A nanobody against a cupin domain

A phenylalanine lies on a strand of the cupin type-2 domain-containing protein from Eubacteriales, at a site that also includes a leucine, a lysine and an open strand edge. Here a nanobody directed at that site is altered step by step, and each design is compared with the best so far, called the reference. All structures and effects on binding come from computation, not experiment.

Target sequence: MEIVNFLRQPAQIESVHGGEGLCRNCRVLGPESFDTPVRFLYYTVLPSGASFGEHTHGDDNEVYLVLEGSGLYSMNGEAASVEAGDVLINKPFAFHFLKNTGDSEMRVLVFEVYNR

Starting nanobody: QVQLVESGGGLVQAGGSLRLSCAASGRLDDRYVVGWFRQAPGKEREIVGAILIAEGGTYYADSVRGRVTISRDYAQNTVYLQMNSLKPEDTAVYYCAAARVPGILKFSDPEQYDYWGQGTQVTVSS

The predicted pose of the binder on its target:
Amino acid sequence: MEIVNFLRQPAQIESVHGGEGLCRNCRVLGPESFDTPVRFLYYTVLPSGASFGEHTHGDDNEVYLVLEGSGLYSMNGEAASVEAGDVLINKPFAFHFLKNTGDSEMRVLVFEVYNR
Amino acid sequence: QVQLVESGGGLVQAGGSLRLSCAASGRLDDRYVVGWFRQAPGKEREIVGAILIAEGGTYYADSVRGRVTISRDYAQNTVYLQMNSLKPEDTAVYYCAAARVPGILKFSDPEQYDYWGQGTQVTVSS
């Protein structure tokens, strides 16, 4: 049985995908924890004005779960305001971007499932 | 609130390059999208590409992908469309447009843009 509390895991202070600002980026689980094609689970805290820079992935889905805060999200020629409770699905090969446009921290869980 | 002025159009030979400019007179905060559209004679206005001002993303129509680049000059409040390897089918009036993101904004939908420039003619000769 594997139990990990992502609120108590160490985080790196870093730019995410060349975005603005520095985020607290925590790799909660890696591929070693999964028997299925889940690549990772991250917990990331974006200070106000920080962003995940625009980027793309290969043949996978990447999912952002917004736990707290609000922001601006874009994917493949569409953009939307997002808030806590939103689940954002980055389609395979899609260019995507997320920015904390609120006044407080934005807290996001991120996981990625690849196609074999 | 926002006024847009295009410049840089003109006559260019096939295979050549041209850079269009879109100067904005109003504030373009992080929630703005600037799109480049074109309209050839007898055709509907179509997206060329767009940029999210937050430096989040660029979008390019398939017909121009790999041949165009959209960029922004923060100091000049200006968005550029660099076009390379121009073809006669690129001949059109090119428009700059801007919209502020509401709940959802589709970059390719001209009806979602609130502000439009007057357009600049690009003519590509063979």

Numbering is sequential along each chain rather than by an antibody scheme, and mutations always belong to the nanobody. Initially its CDR3 loop pairs with the target's backbone between Gly77 and Ser81, CDR2 rests against target Leu72 and Phe97, and Asp30 of CDR1 forms a salt bridge with target Lys99.

1. With Arg31 to Leu in CDR1 and Ala54 to Leu in CDR2, the modelled interface deteriorates sharply. No reliable pose emerges. Leucine cannot reproduce the arginine's hydrogen bonds to target Ser81 and Thr101, and it may crowd the spot where alanine meets target Phe97.

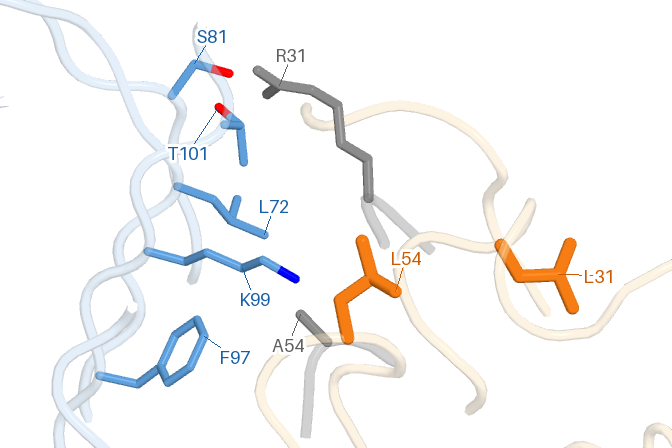
Arg31 to Leu and Ala54 to Leu, overlaid on the earlier pose near target Ser81, Phe97 and Thr101, with old side chains gray, new ones orange and target residues blue. In every panel, a dashed line is a polar contact in that particular model; the description keeps to bonds found in a majority of the models.

2. Tyr59 to Asn in CDR2 and Leu105 to His in CDR3 are together predicted to diminish binding. In the reference, Tyr59 lies against target Gly77 and Leu105 makes a backbone hydrogen bond with target Ala79. The new pose is uncertain, so neither mutation can be singled out.

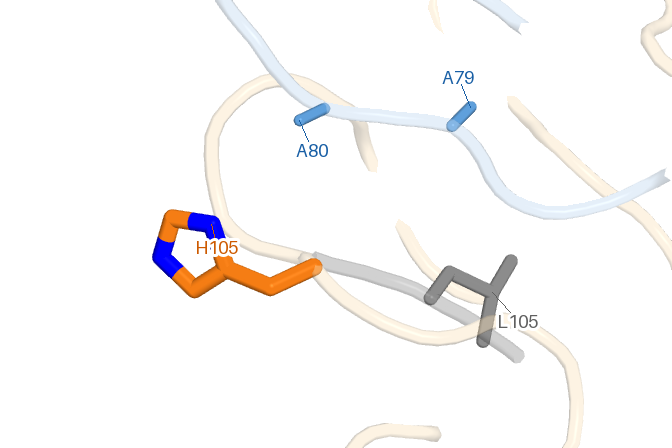
Leu105 to His beside target Ala79 and Ala80.

3. Thr58 to Ala in CDR2, combined with Leu105 to Tyr, greatly diminishes predicted binding. The nanobody cannot be placed with confidence. The original hydrogen bonds, to target Glu54 and Ala79 respectively, use the nanobody's backbone and could in principle survive, so side-chain fit may be the difficulty.

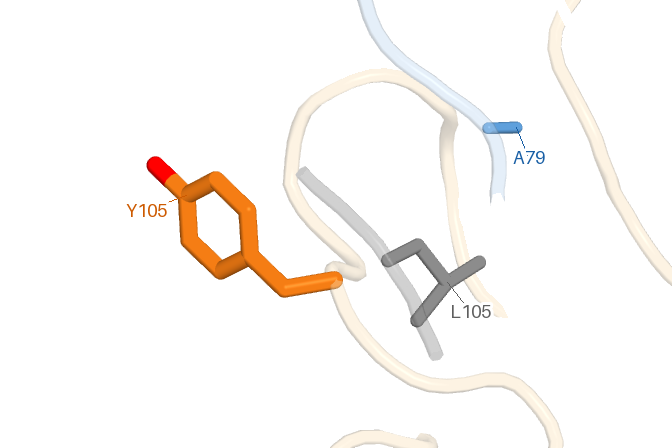
Leu105 to Tyr, overlaid on the earlier pose beside target Ala79.

4. When Arg31 to Asn accompanies Phe107 to Tyr in CDR3, the modelled interface improves. Tyr107 retains the backbone bond to target Gly77 and the packing along Gly77 to Ala79, while its hydroxyl reaches target Ser74. Asn31 gives up the arginine's hydrogen bonds, but Asp30 is no longer close to the like-charged target Glu20. Either mutation may contribute, and both enter the reference.

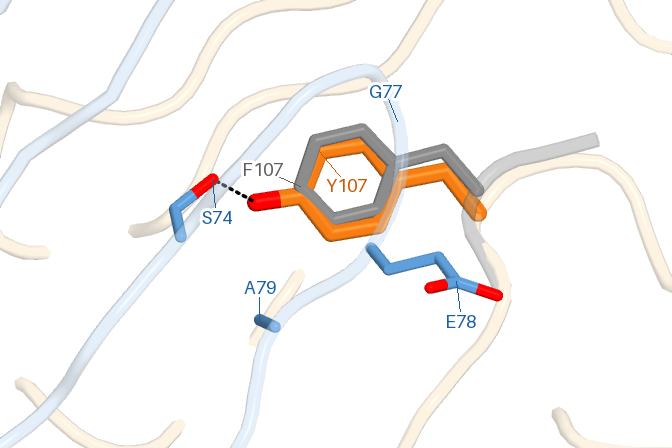
Phe107 to Tyr among target Ser74, Gly77, Glu78 and Ala79.

5. Gly103 to Arg, alone in CDR3, is predicted to boost binding greatly. Glycine offers only a backbone bond to target Ser81. Arginine keeps it, bonds further to that serine and forms a salt bridge with target Asp86. The nanobody's Pro102 also engages Ser81, replacing Val101 there, and Asn31 bonds to target Thr101. The charge pair plausibly anchors the strand pairing, and this design becomes the reference.

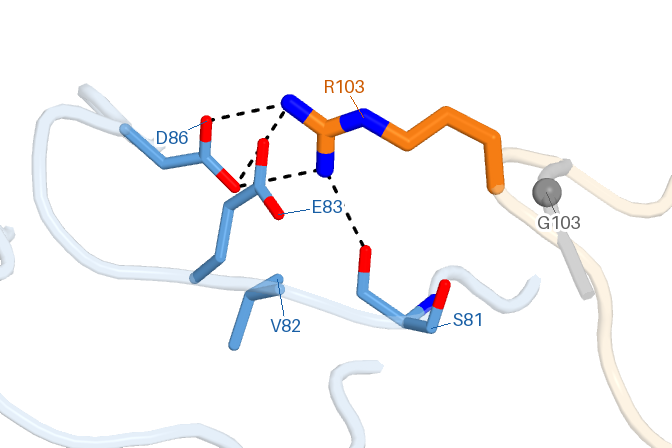
Gly103 to Arg with target Ser81, Val82, Glu83 and Asp86.

6. Gly56 to His in CDR2 and Ile104 to Thr in CDR3 leave predicted binding essentially unchanged. Both positions only graze the target beforehand. Afterwards the histidine finds no lasting partner and the threonine merely brushes target Ala79 and Ala80. Neither is retained.

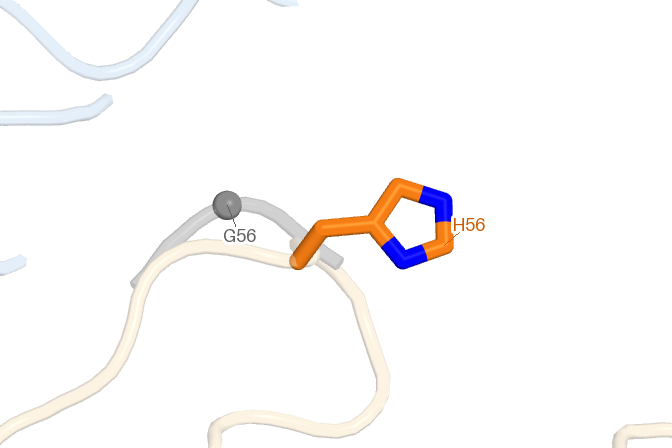
Gly56 to His, with the old binder overlaid on the new pose and no target residue near enough to draw.

7. After Ser108 to Thr in CDR3, the modelled interface holds steady. Neither side chain makes persistent contact with the target, so the extra methyl group presumably has nothing to meet. Serine stays.

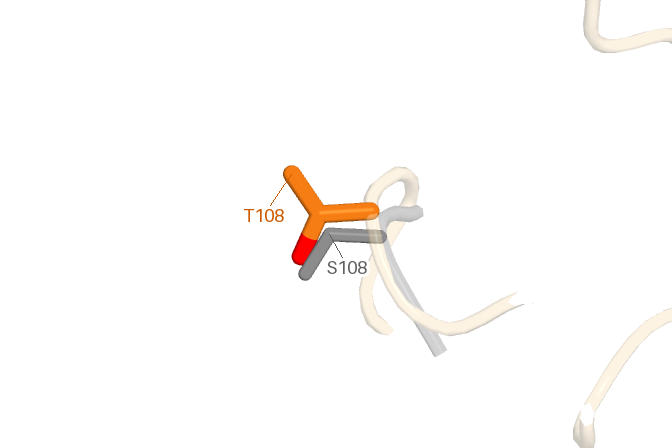
Ser108 to Thr, with no target residue close enough to show.

8. Pairing Arg103 to Leu with Leu105 to Tyr is predicted to diminish binding severely. No dependable pose is found. Leucine cannot form the salt bridge with target Asp86, although tyrosine beside target Ala79, also present in design 3, could share the responsibility.

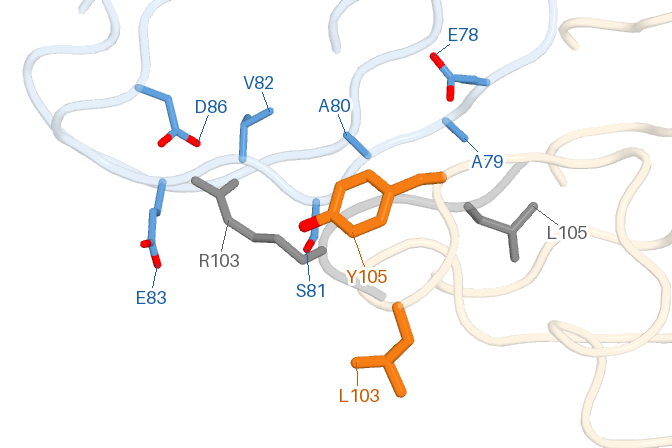
Arg103 to Leu and Leu105 to Tyr, overlaid on the earlier pose near target Ala79, Ser81 and Asp86.

9. Under Leu52 to Asn in CDR2 and Tyr107 to Trp, the modelled interface deteriorates markedly. The binding mode becomes uncertain. Asparagine is probably a poor substitute for leucine against the hydrophobic target Leu72 and Phe97, and tryptophan may be too broad for the tyrosine's place along target Gly77 to Ala79.

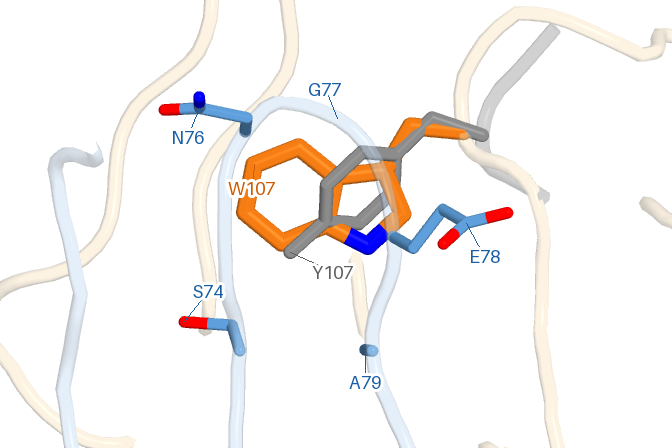
Tyr107 to Trp near target Ser74 and Gly77 to Ala79.

10. Lys106 to Gln and Tyr107 to His, neighbours in CDR3, substantially diminish predicted binding. Histidine only skims target Gly77 and Glu78, losing the tyrosine's packing and its hydrogen bonds to Ser74 and Gly77. Glutamine drops the lysine's faint contact, and Tyr59 leaves target Gly77. The smaller, more polar ring is the likelier cause, though it is not tested alone.

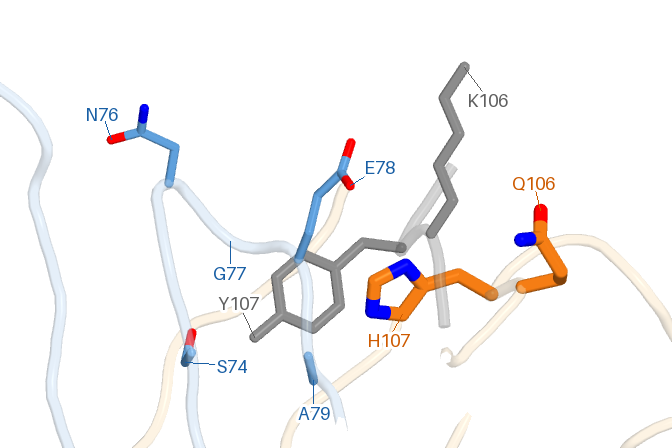
Tyr107 to His and Lys106 to Gln beside target Ser74, Gly77 and Glu78.

11. Glu55 to Pro in CDR2, together with Leu105 to Ile, is predicted to boost binding. Proline rests on target Glu20, whereas the glutamate had no stable partner and may have been repelled by this acidic surface. Isoleucine keeps the backbone bond to target Ala79 and adds packing there, consistent with its preference for strands. Lys106 settles against target Glu78, while Tyr107 loses its bond to target Ser74. The pair joins the reference.

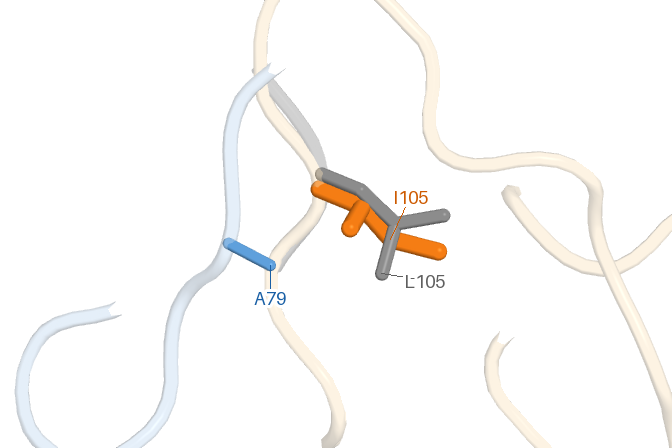
Leu105 to Ile beside target Ala79.

12. With Leu52 to Arg and Thr58 to Arg, the modelled interface deteriorates badly. It yields no trustworthy pose. Thr58 by now hardly reaches target Glu54, so suspicion falls mainly on position 52, where a long charged side chain replaces hydrophobic packing on target Leu72 and Phe97.

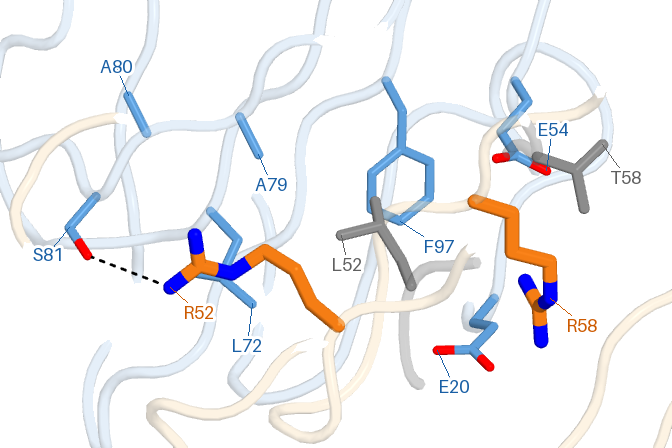
Leu52 to Arg and Thr58 to Arg near target Glu54, Leu72 and Phe97.

13. On its own, Ala54 to Leu is predicted to diminish binding steeply. The larger side chain leaves target Phe97 for Lys99. Asp30 loses its salt bridge to that lysine and Asn31 its hold on target Thr101, and hydrogen bonds regained by Thr58 and Tyr107 do not compensate. Extra bulk here appears to dislodge CDR1, which may also help explain design 1.

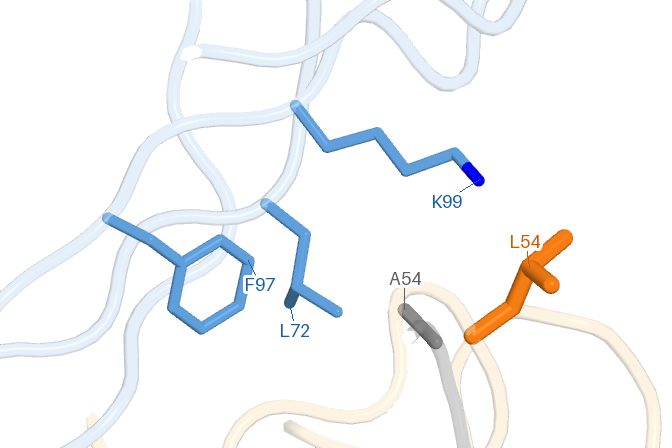
Ala54 to Leu among target Leu72, Phe97 and Lys99.

14. Ala54 to Ser and Lys106 to Asn cause the modelled interface to deteriorate considerably. Serine trades packing on target Phe97 for a hydrogen bond to Lys99, and asparagine largely loses the lysine's contact with target Glu78. Position 54 may need to be nonpolar as well as small, but losing a positive charge beside a glutamate could matter too.

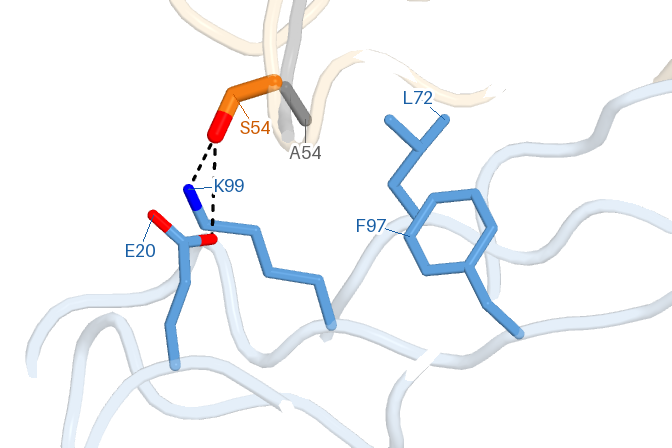
Ala54 to Ser near target Phe97 and Lys99.

15. Two CDR3 mutations, Val101 to Gly and Ile105 to Tyr, strongly diminish predicted binding. The pose is again unresolved. Glycine removes the side chain that covers target Leu72, Ala79 and Ala80, while tyrosine replaces the isoleucine fitted against Ala79. Either could be responsible.

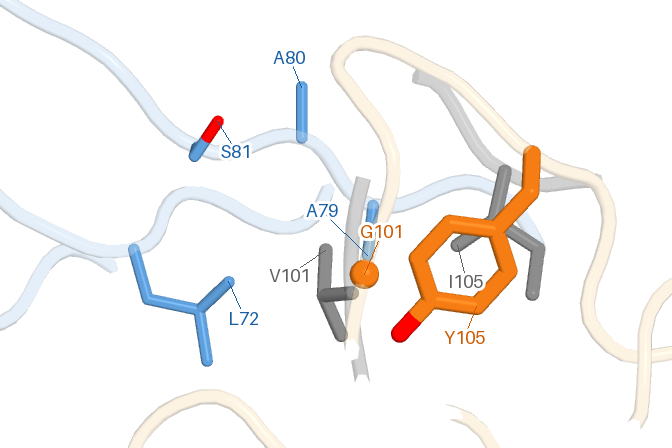
Ile105 to Tyr and Val101 to Gly near target Leu72, Ala79 and Ala80.

16. Following Pro55 to Trp and Tyr59 to Asn, the modelled interface deteriorates. Position 55 moves from target Glu20 to Glu54 and Phe97, and position 59 exchanges packing on target Gly77 for a hydrogen bond to the backbone of Asn76. Meanwhile Leu52 loses target Leu72 and Phe97, suggesting that the new contacts displace a more valuable one.

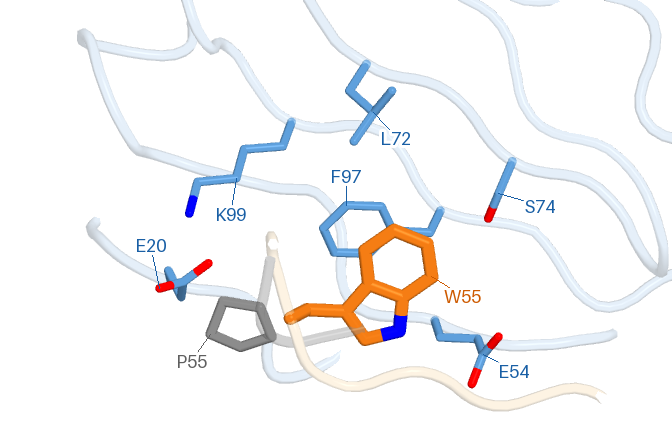
Pro55 to Trp near target Glu20, Glu54 and Phe97.

The best design overall is design 11, which carries the mutations to Asn31, Pro55, Arg103, Ile105 and Tyr107. Its interface is modelled with confidence, and it is predicted to bind far better than the starting nanobody.

Final nanobody: QVQLVESGGGLVQAGGSLRLSCAASGRLDDNYVVGWFRQAPGKEREIVGAILIAPGGTYYADSVRGRVTISRDYAQNTVYLQMNSLKPEDTAVYYCAAARVPRIIKYSDPEQYDYWGQGTQVTVSS

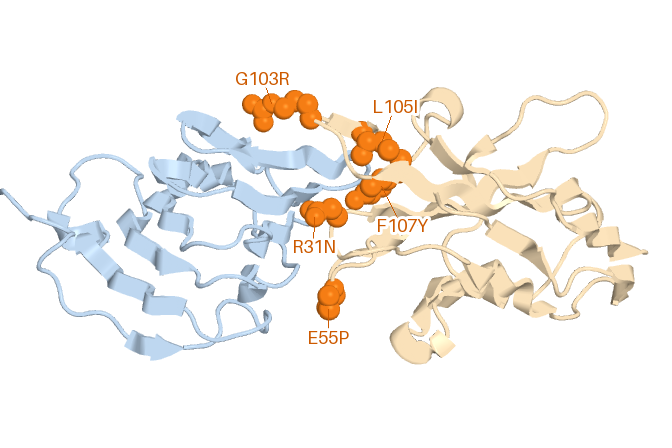
The final complex, with the target pale blue, the nanobody pale orange and side chains that differ from the start as orange spheres.

The predictions favor a CDR3 that pairs with the target's backbone at Gly77, Ala79 and Ser81, with arginine at nanobody position 103 reaching target Asp86. Along this strand they favor valine at 101, a branched aliphatic residue at 105, lysine at 106 and tyrosine or phenylalanine at 107. Target Leu72 and Phe97 are best served by leucine at nanobody position 52 and alanine at 54, with proline at 55 and tyrosine at 59 alongside. In CDR1, Asp30 and Asn31 hold target Lys99 and Thr101, while positions 56, 104 and 108 seem to contribute little.

The clearest thing to avoid is added bulk at position 54. Combined mutations also argue, less decisively, against polar residues at 52 or 54, aromatic rings at 105, histidine or tryptophan at 107, and the loss of Val101, Arg103 or Tyr59.